The binder covers a mostly helical stretch of its target, a Pseudomonas protein annotated as myosin heavy chain B (possibly just one domain of it). This surface mixes leucines, valines, alanines and a tryptophan with charged side chains and a short loop.

Target sequence: MKKADLYILQALRLLREQRAAAHLGAQRERCRDSHTELDQAREKLRLHREQLAQEAEQAVGQLSDGLSVSEWKVVQERLKQLHDERKGLQADADNAVLNLETEEQARKRLRQAHLEQLKKSRAWQDLVEQRMRNDARASEQRDEADQADLPVKGSPPGDER

Starting binder, 69 residues: PDEEDLVKAAARFIKKSGISAEDAFELLLEFMEYVQGSNLSDETKREIAKFLLRLIKELSIEEEEEEEQ

Predicted structure:
Amino acid sequence: MKKADLYILQALRLLREQRAAAHLGAQRERCRDSHTELDQAREKLRLHREQLAQEAEQAVGQLSDGLSVSEWKVVQERLKQLHDERKGLQADADNAVLNLETEEQARKRLRQAHLEQLKKSRAWQDLVEQRMRNDARASEQRDEADQADLPVKGSPPGDER
Amino acid sequence: PDEEDLVKAAARFIKKSGISAEDAFELLLEFMEYVQGSNLSDETKREIAKFLLRLIKELSIEEEEEEEQ
């Protein structure tokens, strides 16, 4: 295999590694966005629970102040509305969990693919470095053999063209 | 005899029964509607409604804070 072929294959190996790293980086950002969406959905649910508790307490005060039984229906409809809203917020949080799990599974697969490309790039780099060391050693041995030859008076470059 | 203690005890009982918070909330709303249509005095209806509302509040708070039970 020619030395130039080794460098071309090394460049292709590095490109594959960079593409795998880019895919992993993009997927990490998708996971971060999915975490943010889940946190936001949970915060909306938490705030809604606090609103429900506050409105229930306000309704207790209204009943203590003599709210009529017929006016009681208005309180019930409001609490039913809050319950329906809570169901929607819970569904949003459940969907965000499923989305996060999907994105995390994809991240795990891309991380493994990137690690495999890193291993291949390291192995290829070691091969290139071994080749460079062997070439340097052979060149040094040639230079030492030339110096060990007969006196260098008129030591022309033997193949100068 | 503190009504708040009774509300908390009832909330813990409901939580330990295995009913989901959504089912419990819906049952409490249905019971409140049942009480409204009963032949109880208006004062009794109000006292029951206040208890149920406090129970709904307590279940909402405990659901948020009690993930370890």

The minibinder meets this surface with its second and third helices. All structures and binding effects here come from computation, with nothing measured. Each trial mutates the running best, initially the starting binder, and is compared with it.

## Trial 1

What does p.Glu26Asp do in helix 2?

Result: The prediction is essentially unchanged, so the starting binder stays. Glu26 only grazes target His83 and Lys87, while the shorter aspartate hydrogen-bonds to the first and forms a salt bridge with the second. These added contacts bring no evident gain.

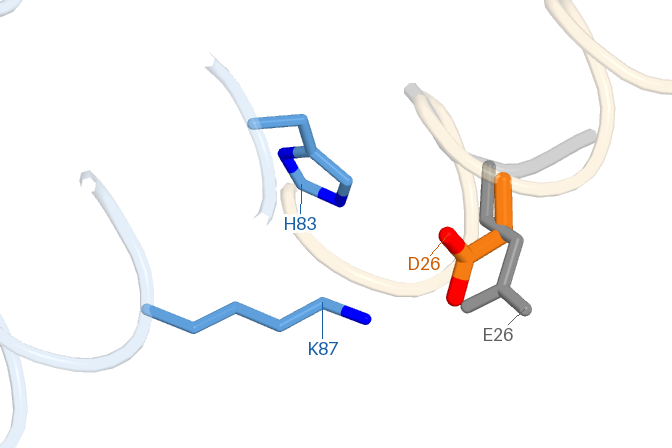
The p.Glu26Asp mutation beside target His83 and Lys87, with the old side chain gray, the new one orange and target residues blue. Each close-up shows one of several predicted models, with close polar atoms joined by dashes; only those that persist from model to model count as bonds in the text.

## Trial 2

How does p.Phe25Ile/p.Leu29Asn/p.Glu33Asn/p.Glu63Gln fare?

Result: It falls far behind in the prediction and is dropped. The variant cannot be placed reliably, so only the old contacts offer clues. Binder Phe25 and Leu29 pack against target Leu52, Leu79 and His83, and binder Glu63 pairs with target Arg49 and Arg86. Losing nonpolar surface and a complementary charge could both contribute.

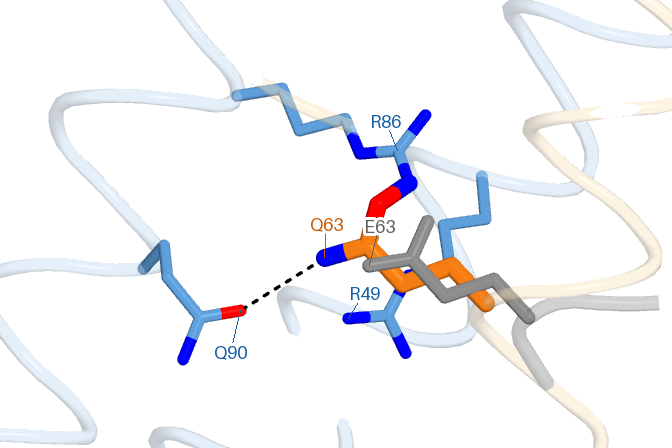
The p.Glu63Gln mutation with target Arg49, Arg86 and Gln90.

## Trial 3

What follows from p.Glu26His/p.Arg46Leu/p.Ala49Val/p.Ser60Ala?

Result: This set is expected to hurt and is not kept. Its placement is uncertain. Binder Arg46 hydrogen-bonds to the backbone of target Leu67, which a leucine side chain cannot do. Binder Ala49 sits against target Trp72, where a branched valine may be crowded.

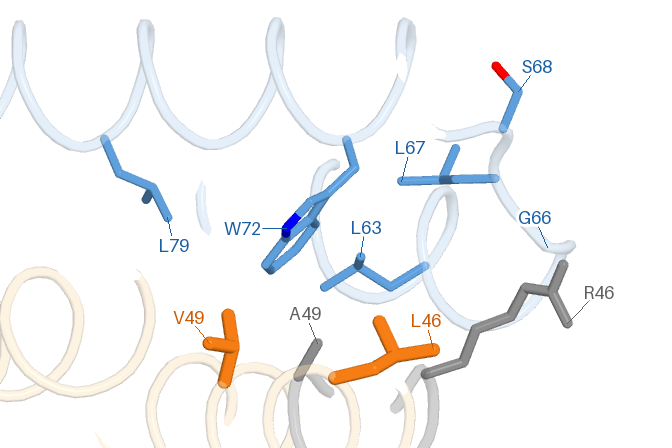
The p.Arg46Leu and p.Ala49Val mutations near target Leu63, Gly66, Leu67 and Trp72.

## Trial 4

What happens with the charge reversal p.Glu58Arg in helix 3?

Result: It comes out ahead in the prediction and becomes the running best. Neither side chain touches the target consistently, so direct contacts do not explain the gain. Elsewhere, binder Glu33 gains a salt bridge to target Lys80, and binder Ser60 a hydrogen bond to the backbone of target Arg49. The effect may be indirect.

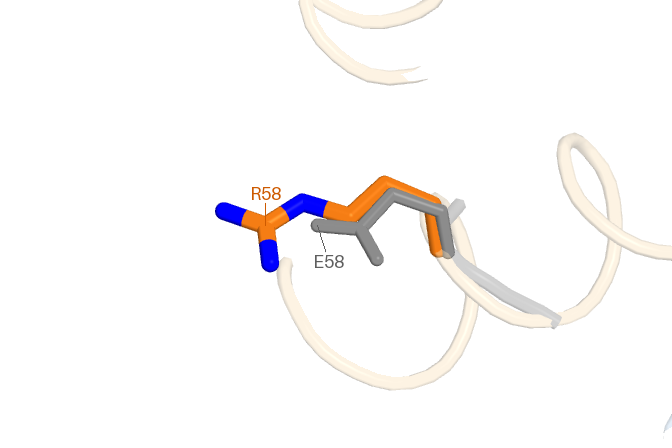
The p.Glu58Arg mutation, with no target residue close enough to draw.

## Trial 5

How does p.Glu22Arg/p.Met32Arg/p.Glu63Ala/p.Glu67Arg compare?

Result: The modelled interaction gets much weaker, and the set is discarded. No dependable arrangement emerges. In the running best, binder Glu22, Glu63 and Glu67 form salt bridges with target Arg86, Arg49 or both. Removing all three acids and adding arginines plausibly turns attraction into repulsion.

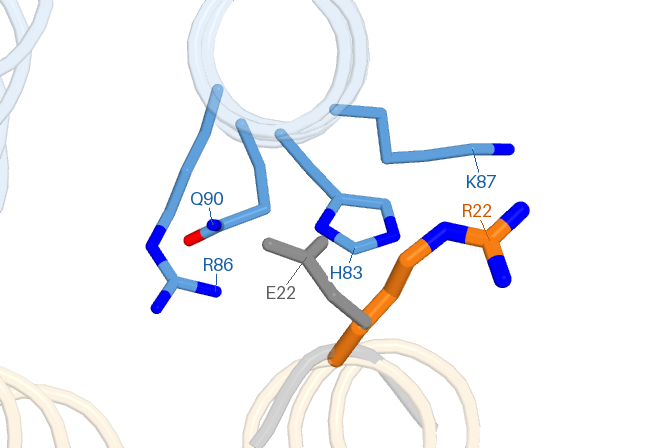
The p.Glu22Arg mutation, overlaid on the earlier design's pose, with target His83, Arg86, Lys87 and Gln90.

## Trial 6

What is the effect of p.Arg54Leu in helix 3?

Result: It ranks lower, so arginine stays. Both side chains rest on target Val60, and contact with target Leu63 merely passes from binder Lys50 to binder Leu53. The contacts leave the loss unexplained, but a nonpolar neighbour evidently does not guarantee that leucine will do better.

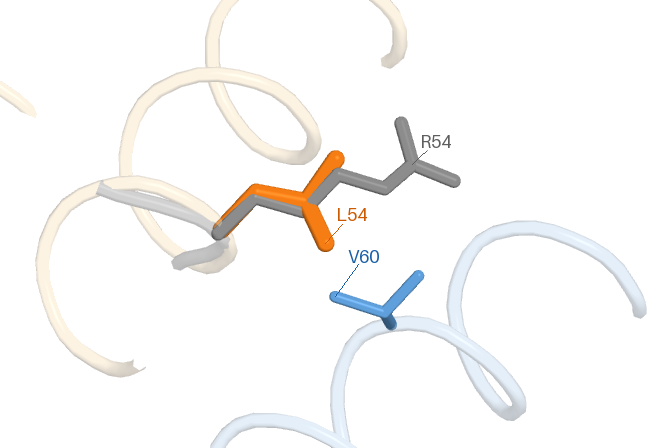
The p.Arg54Leu mutation beside target Val60.

## Trial 7

What does p.Glu22Ile/p.Ser60Leu do?

Result: The pair is predicted to be helpful and is carried forward. Binder position 22 gives up its salt bridge to target Arg86 and packs against His83, Arg86 and Lys87. Binder Leu60 replaces a hydrogen bond to the target backbone with packing on Arg49, Leu52 and Ala53. Arginine and lysine have hydrocarbon stems that nonpolar side chains can cover, which may explain the gain, though neither mutation is tested alone.

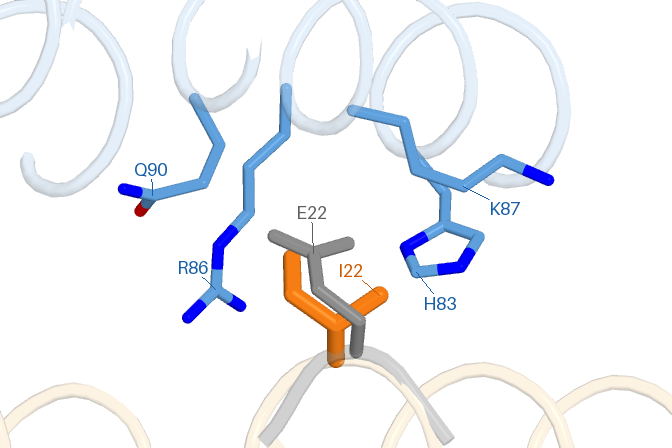
The p.Glu22Ile mutation with target His83, Arg86, Lys87 and Gln90.

## Trial 8

How do the two aromatic residues of p.Leu53Phe/p.Glu63Trp fare in helix 3?

Result: The design ranks far lower and is set aside. Its position on the target is unresolved. Binder Leu53 lies on target Ala59 and Val60, and a ring might fit differently there. Tryptophan also removes binder Glu63's salt bridges to target Arg49 and Arg86. The two effects cannot be separated.

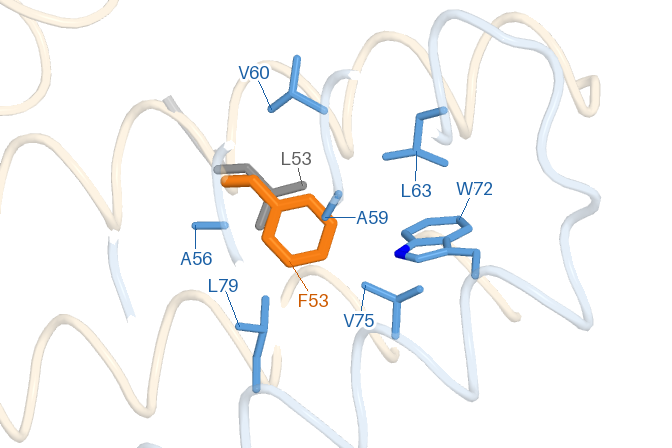
The p.Leu53Phe mutation among target Ala59, Val60, Leu63, Trp72 and Leu79.

## Trial 9

What comes of p.Leu60Tyr/p.Glu63Gln?

Result: A large loss is predicted, and the running best stands. Binder Tyr60 still packs on target Arg49 and Leu52 but trades Ala53 for Arg86. Binder Gln63, similar to glutamate in size but neutral, loses both salt bridges and all steady contact. This suggests the charge matters, although the bulkier tyrosine may share the cost.

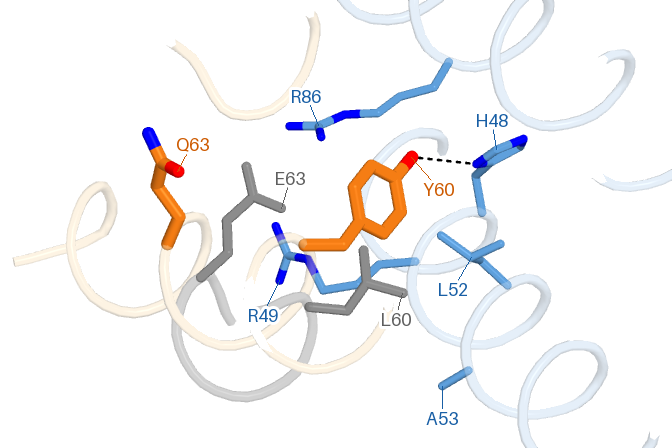
The p.Leu60Tyr and p.Glu63Gln mutations with target Arg49, Leu52, Ala53 and Arg86.

## Trial 10

What does p.Lys50Ile change in helix 3?

Result: It is predicted to be harmless but no better, and is not adopted. Isoleucine keeps the packing on target Leu63 and Ser64, while losing contact with Val60 and the hydrogen bond to Ser64. That bond appears dispensable.

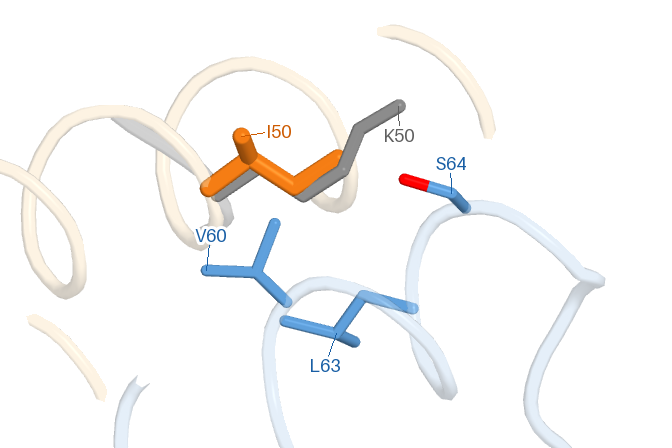
The p.Lys50Ile mutation with target Val60, Leu63 and Ser64.

## Trial 11

And p.Lys57His, further along the same helix?

Result: The two designs rank about level, so lysine stays. The salt bridge to target Glu57 disappears, and histidine packs on target Ala53 instead. The new packing may compensate, or the bridge may contribute little.

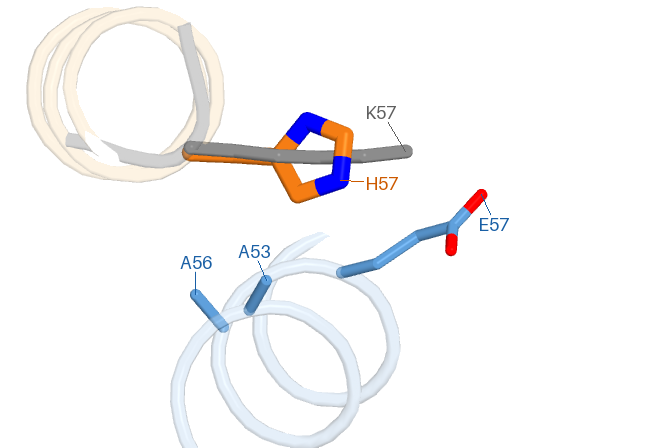
The p.Lys57His mutation with target Ala53, Ala56 and Glu57.

## Trial 12

How does p.Glu33Pro/p.Lys50Ile/p.Leu53Tyr/p.Glu67Ile compare?

Result: The modelled interaction gets stronger, and all four mutations enter the running best. Where binder Leu53 touches only target Ala59 and Val60, tyrosine packs on Ala59, Leu63, Trp72 and Leu79 and hydrogen-bonds to Trp72 and Gln76. Its ring suits the nonpolar patch, and its hydroxyl finds polar partners.

Tyrosine is the likeliest contributor, though it is not isolated. Binder Ile50 was neutral alone, binder Pro33 only brushes target Gln76, and binder Ile67 loses a salt bridge to target Arg49.

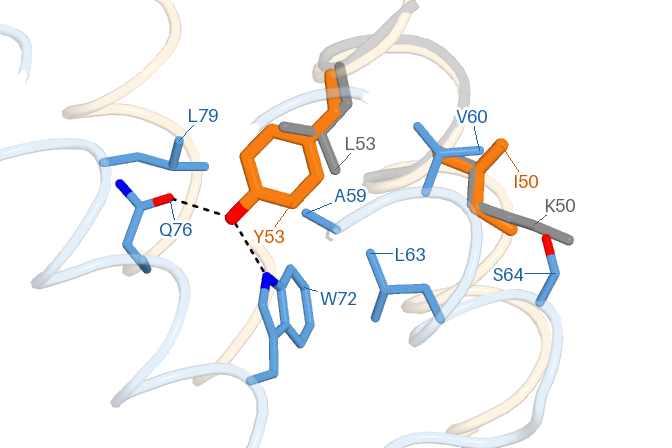
The p.Leu53Tyr and p.Lys50Ile mutations with target Ala59, Leu63, Ser64, Trp72, Gln76 and Leu79.

## Trial 13

What does p.Arg46Lys do beside the target's loop?

Result: The prediction hardly moves, and arginine is retained. Lysine keeps the contact with target Leu63 but loses Gly66. Either long, positive side chain seems acceptable here.

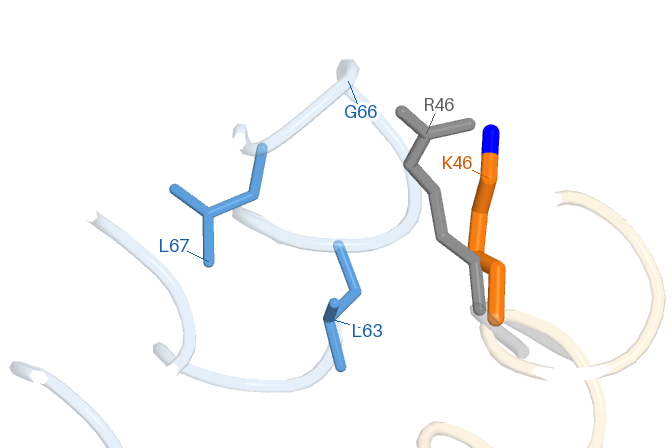
The p.Arg46Lys mutation with target Leu63, Gly66 and Leu67.

## Trial 14

What follows from p.Phe25Val/p.Met32Thr/p.Arg46Lys/p.Tyr53Leu?

Result: It comes out behind in the prediction and is dropped. Binder Val25 still touches target His83, binder Thr32 adds target Trp72 to its contact with Gln76, and binder Lys46 was neutral alone. Binder Leu53, however, retreats to target Ala59 and Val60, losing tyrosine's wider packing and both hydrogen bonds. That is the most plausible cause.

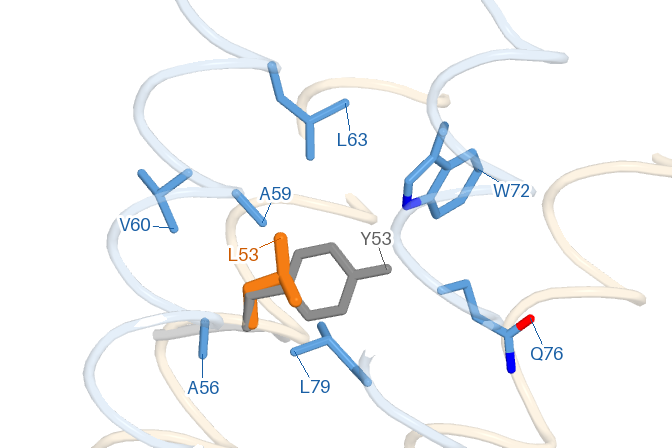
The p.Tyr53Leu mutation with target Ala59, Val60, Leu63, Trp72, Gln76 and Leu79.

## Trial 15

How does p.Phe25Val/p.Met32Thr/p.Lys57His/p.Ile67Glu fare?

Result: It ranks higher and becomes the running best. Binder Glu67 restores the salt bridge to target Arg49, and binder His57 packs on target Ala53 and Glu57 in place of lysine's bridge. Elsewhere, binder Glu26 gains a bridge to target Lys80, while nearing the like-charged Asp84.

No single mutation can be credited. Still, binder Val25 and Thr32 make the same contacts as in trial 14, which strengthens the suspicion that losing tyrosine caused that decline.

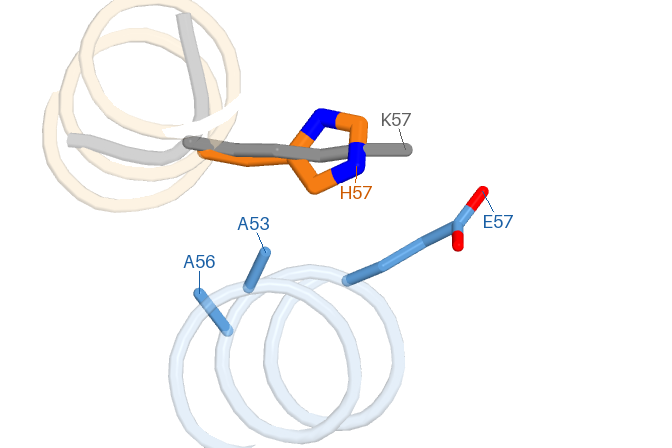
The p.Lys57His mutation beside target Ala53, Ala56 and Glu57.

## Trial 16

What happens with p.Ile22Thr/p.Leu29Ala/p.Tyr53Val/p.Glu67Phe?

Result: It is predicted to be very harmful and is rejected. The model finds no reliable placement. Binder Ile22 and Leu29 both pack on target His83, and binder Tyr53 reaches target Trp72. Shrinking all three probably strips away much of the packing, while phenylalanine cannot form the salt bridge to target Arg49.

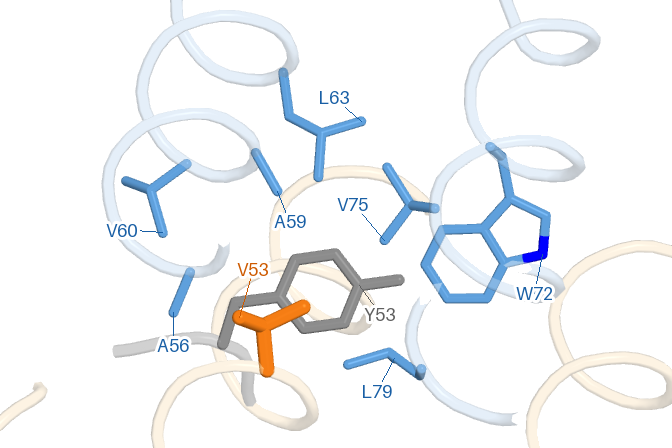
The p.Tyr53Val mutation among target Ala59, Val60, Leu63, Trp72 and Leu79.

## Trial 17

What does p.Lys45Asn/p.Ala49Arg/p.Tyr53Leu/p.Arg54His do to helix 3?

Result: The variant ranks far lower and is not kept. How it would sit is unclear. Binder Lys45, Ala49 and Tyr53 all contact target Trp72, and binder Arg54 rests on target Val60. Arginine may be too large for alanine's place against target Leu63 and Trp72, compounding the loss of tyrosine.

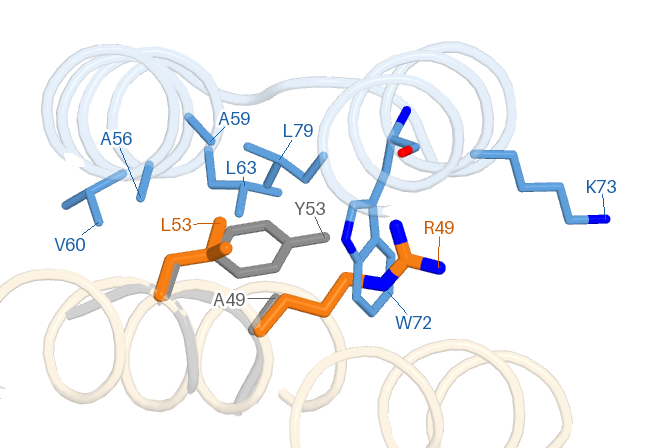
The p.Tyr53Leu and p.Ala49Arg mutations, overlaid on the earlier design's pose, with target Leu63, Trp72 and Leu79.

## What this target wants

The best design overall comes from trial 15. It ranks far above the start, and its interface is predicted with confidence. It carries p.Glu22Ile/p.Phe25Val/p.Met32Thr/p.Glu33Pro/p.Lys50Ile/p.Leu53Tyr/p.Lys57His/p.Glu58Arg/p.Ser60Leu.

Final sequence: PDEEDLVKAAARFIKKSGISAIDAVELLLEFTPYVQGSNLSDETKREIAIFLYRLIHRLLIEEEEEEEQ

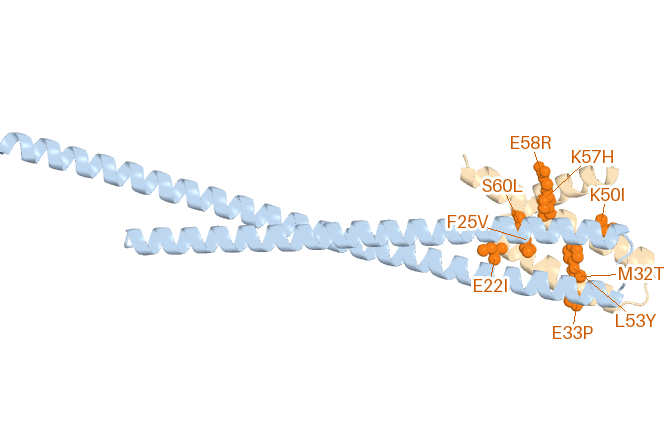
The whole final complex, with the target pale blue, the binder pale orange and side chains that differ from the start as orange spheres.

The predictions favor tyrosine at binder position 53, packing among target Ala59, Leu63, Trp72 and Leu79 and hydrogen-bonding to Trp72 and Gln76. They favor a small residue nearby at binder position 49, and nonpolar side chains at 22, 29 and 60. Binder Ile22 and Leu29 cover target His83 and its neighbours, while binder Leu60 covers target Arg49, Leu52 and Ala53.

Target Arg49 and Arg86 appear to want acidic partners, especially binder Glu63 and perhaps Glu67. Every variant lacking Glu63 ranks far lower, though each carries other mutations too. Arginine is favored over leucine at binder position 54 and over glutamate at 58, for reasons the contacts leave open. Binder positions 46, 50 and 57 tolerate the single mutations tried.

The predictions argue against shrinking Tyr53, placing bulk at binder position 49, making the nonpolar contacts of helix 2 polar, and facing the target's arginines with more positive charge. These cautions rest on combined mutations, so they are firmer as patterns than as rules for any one residue.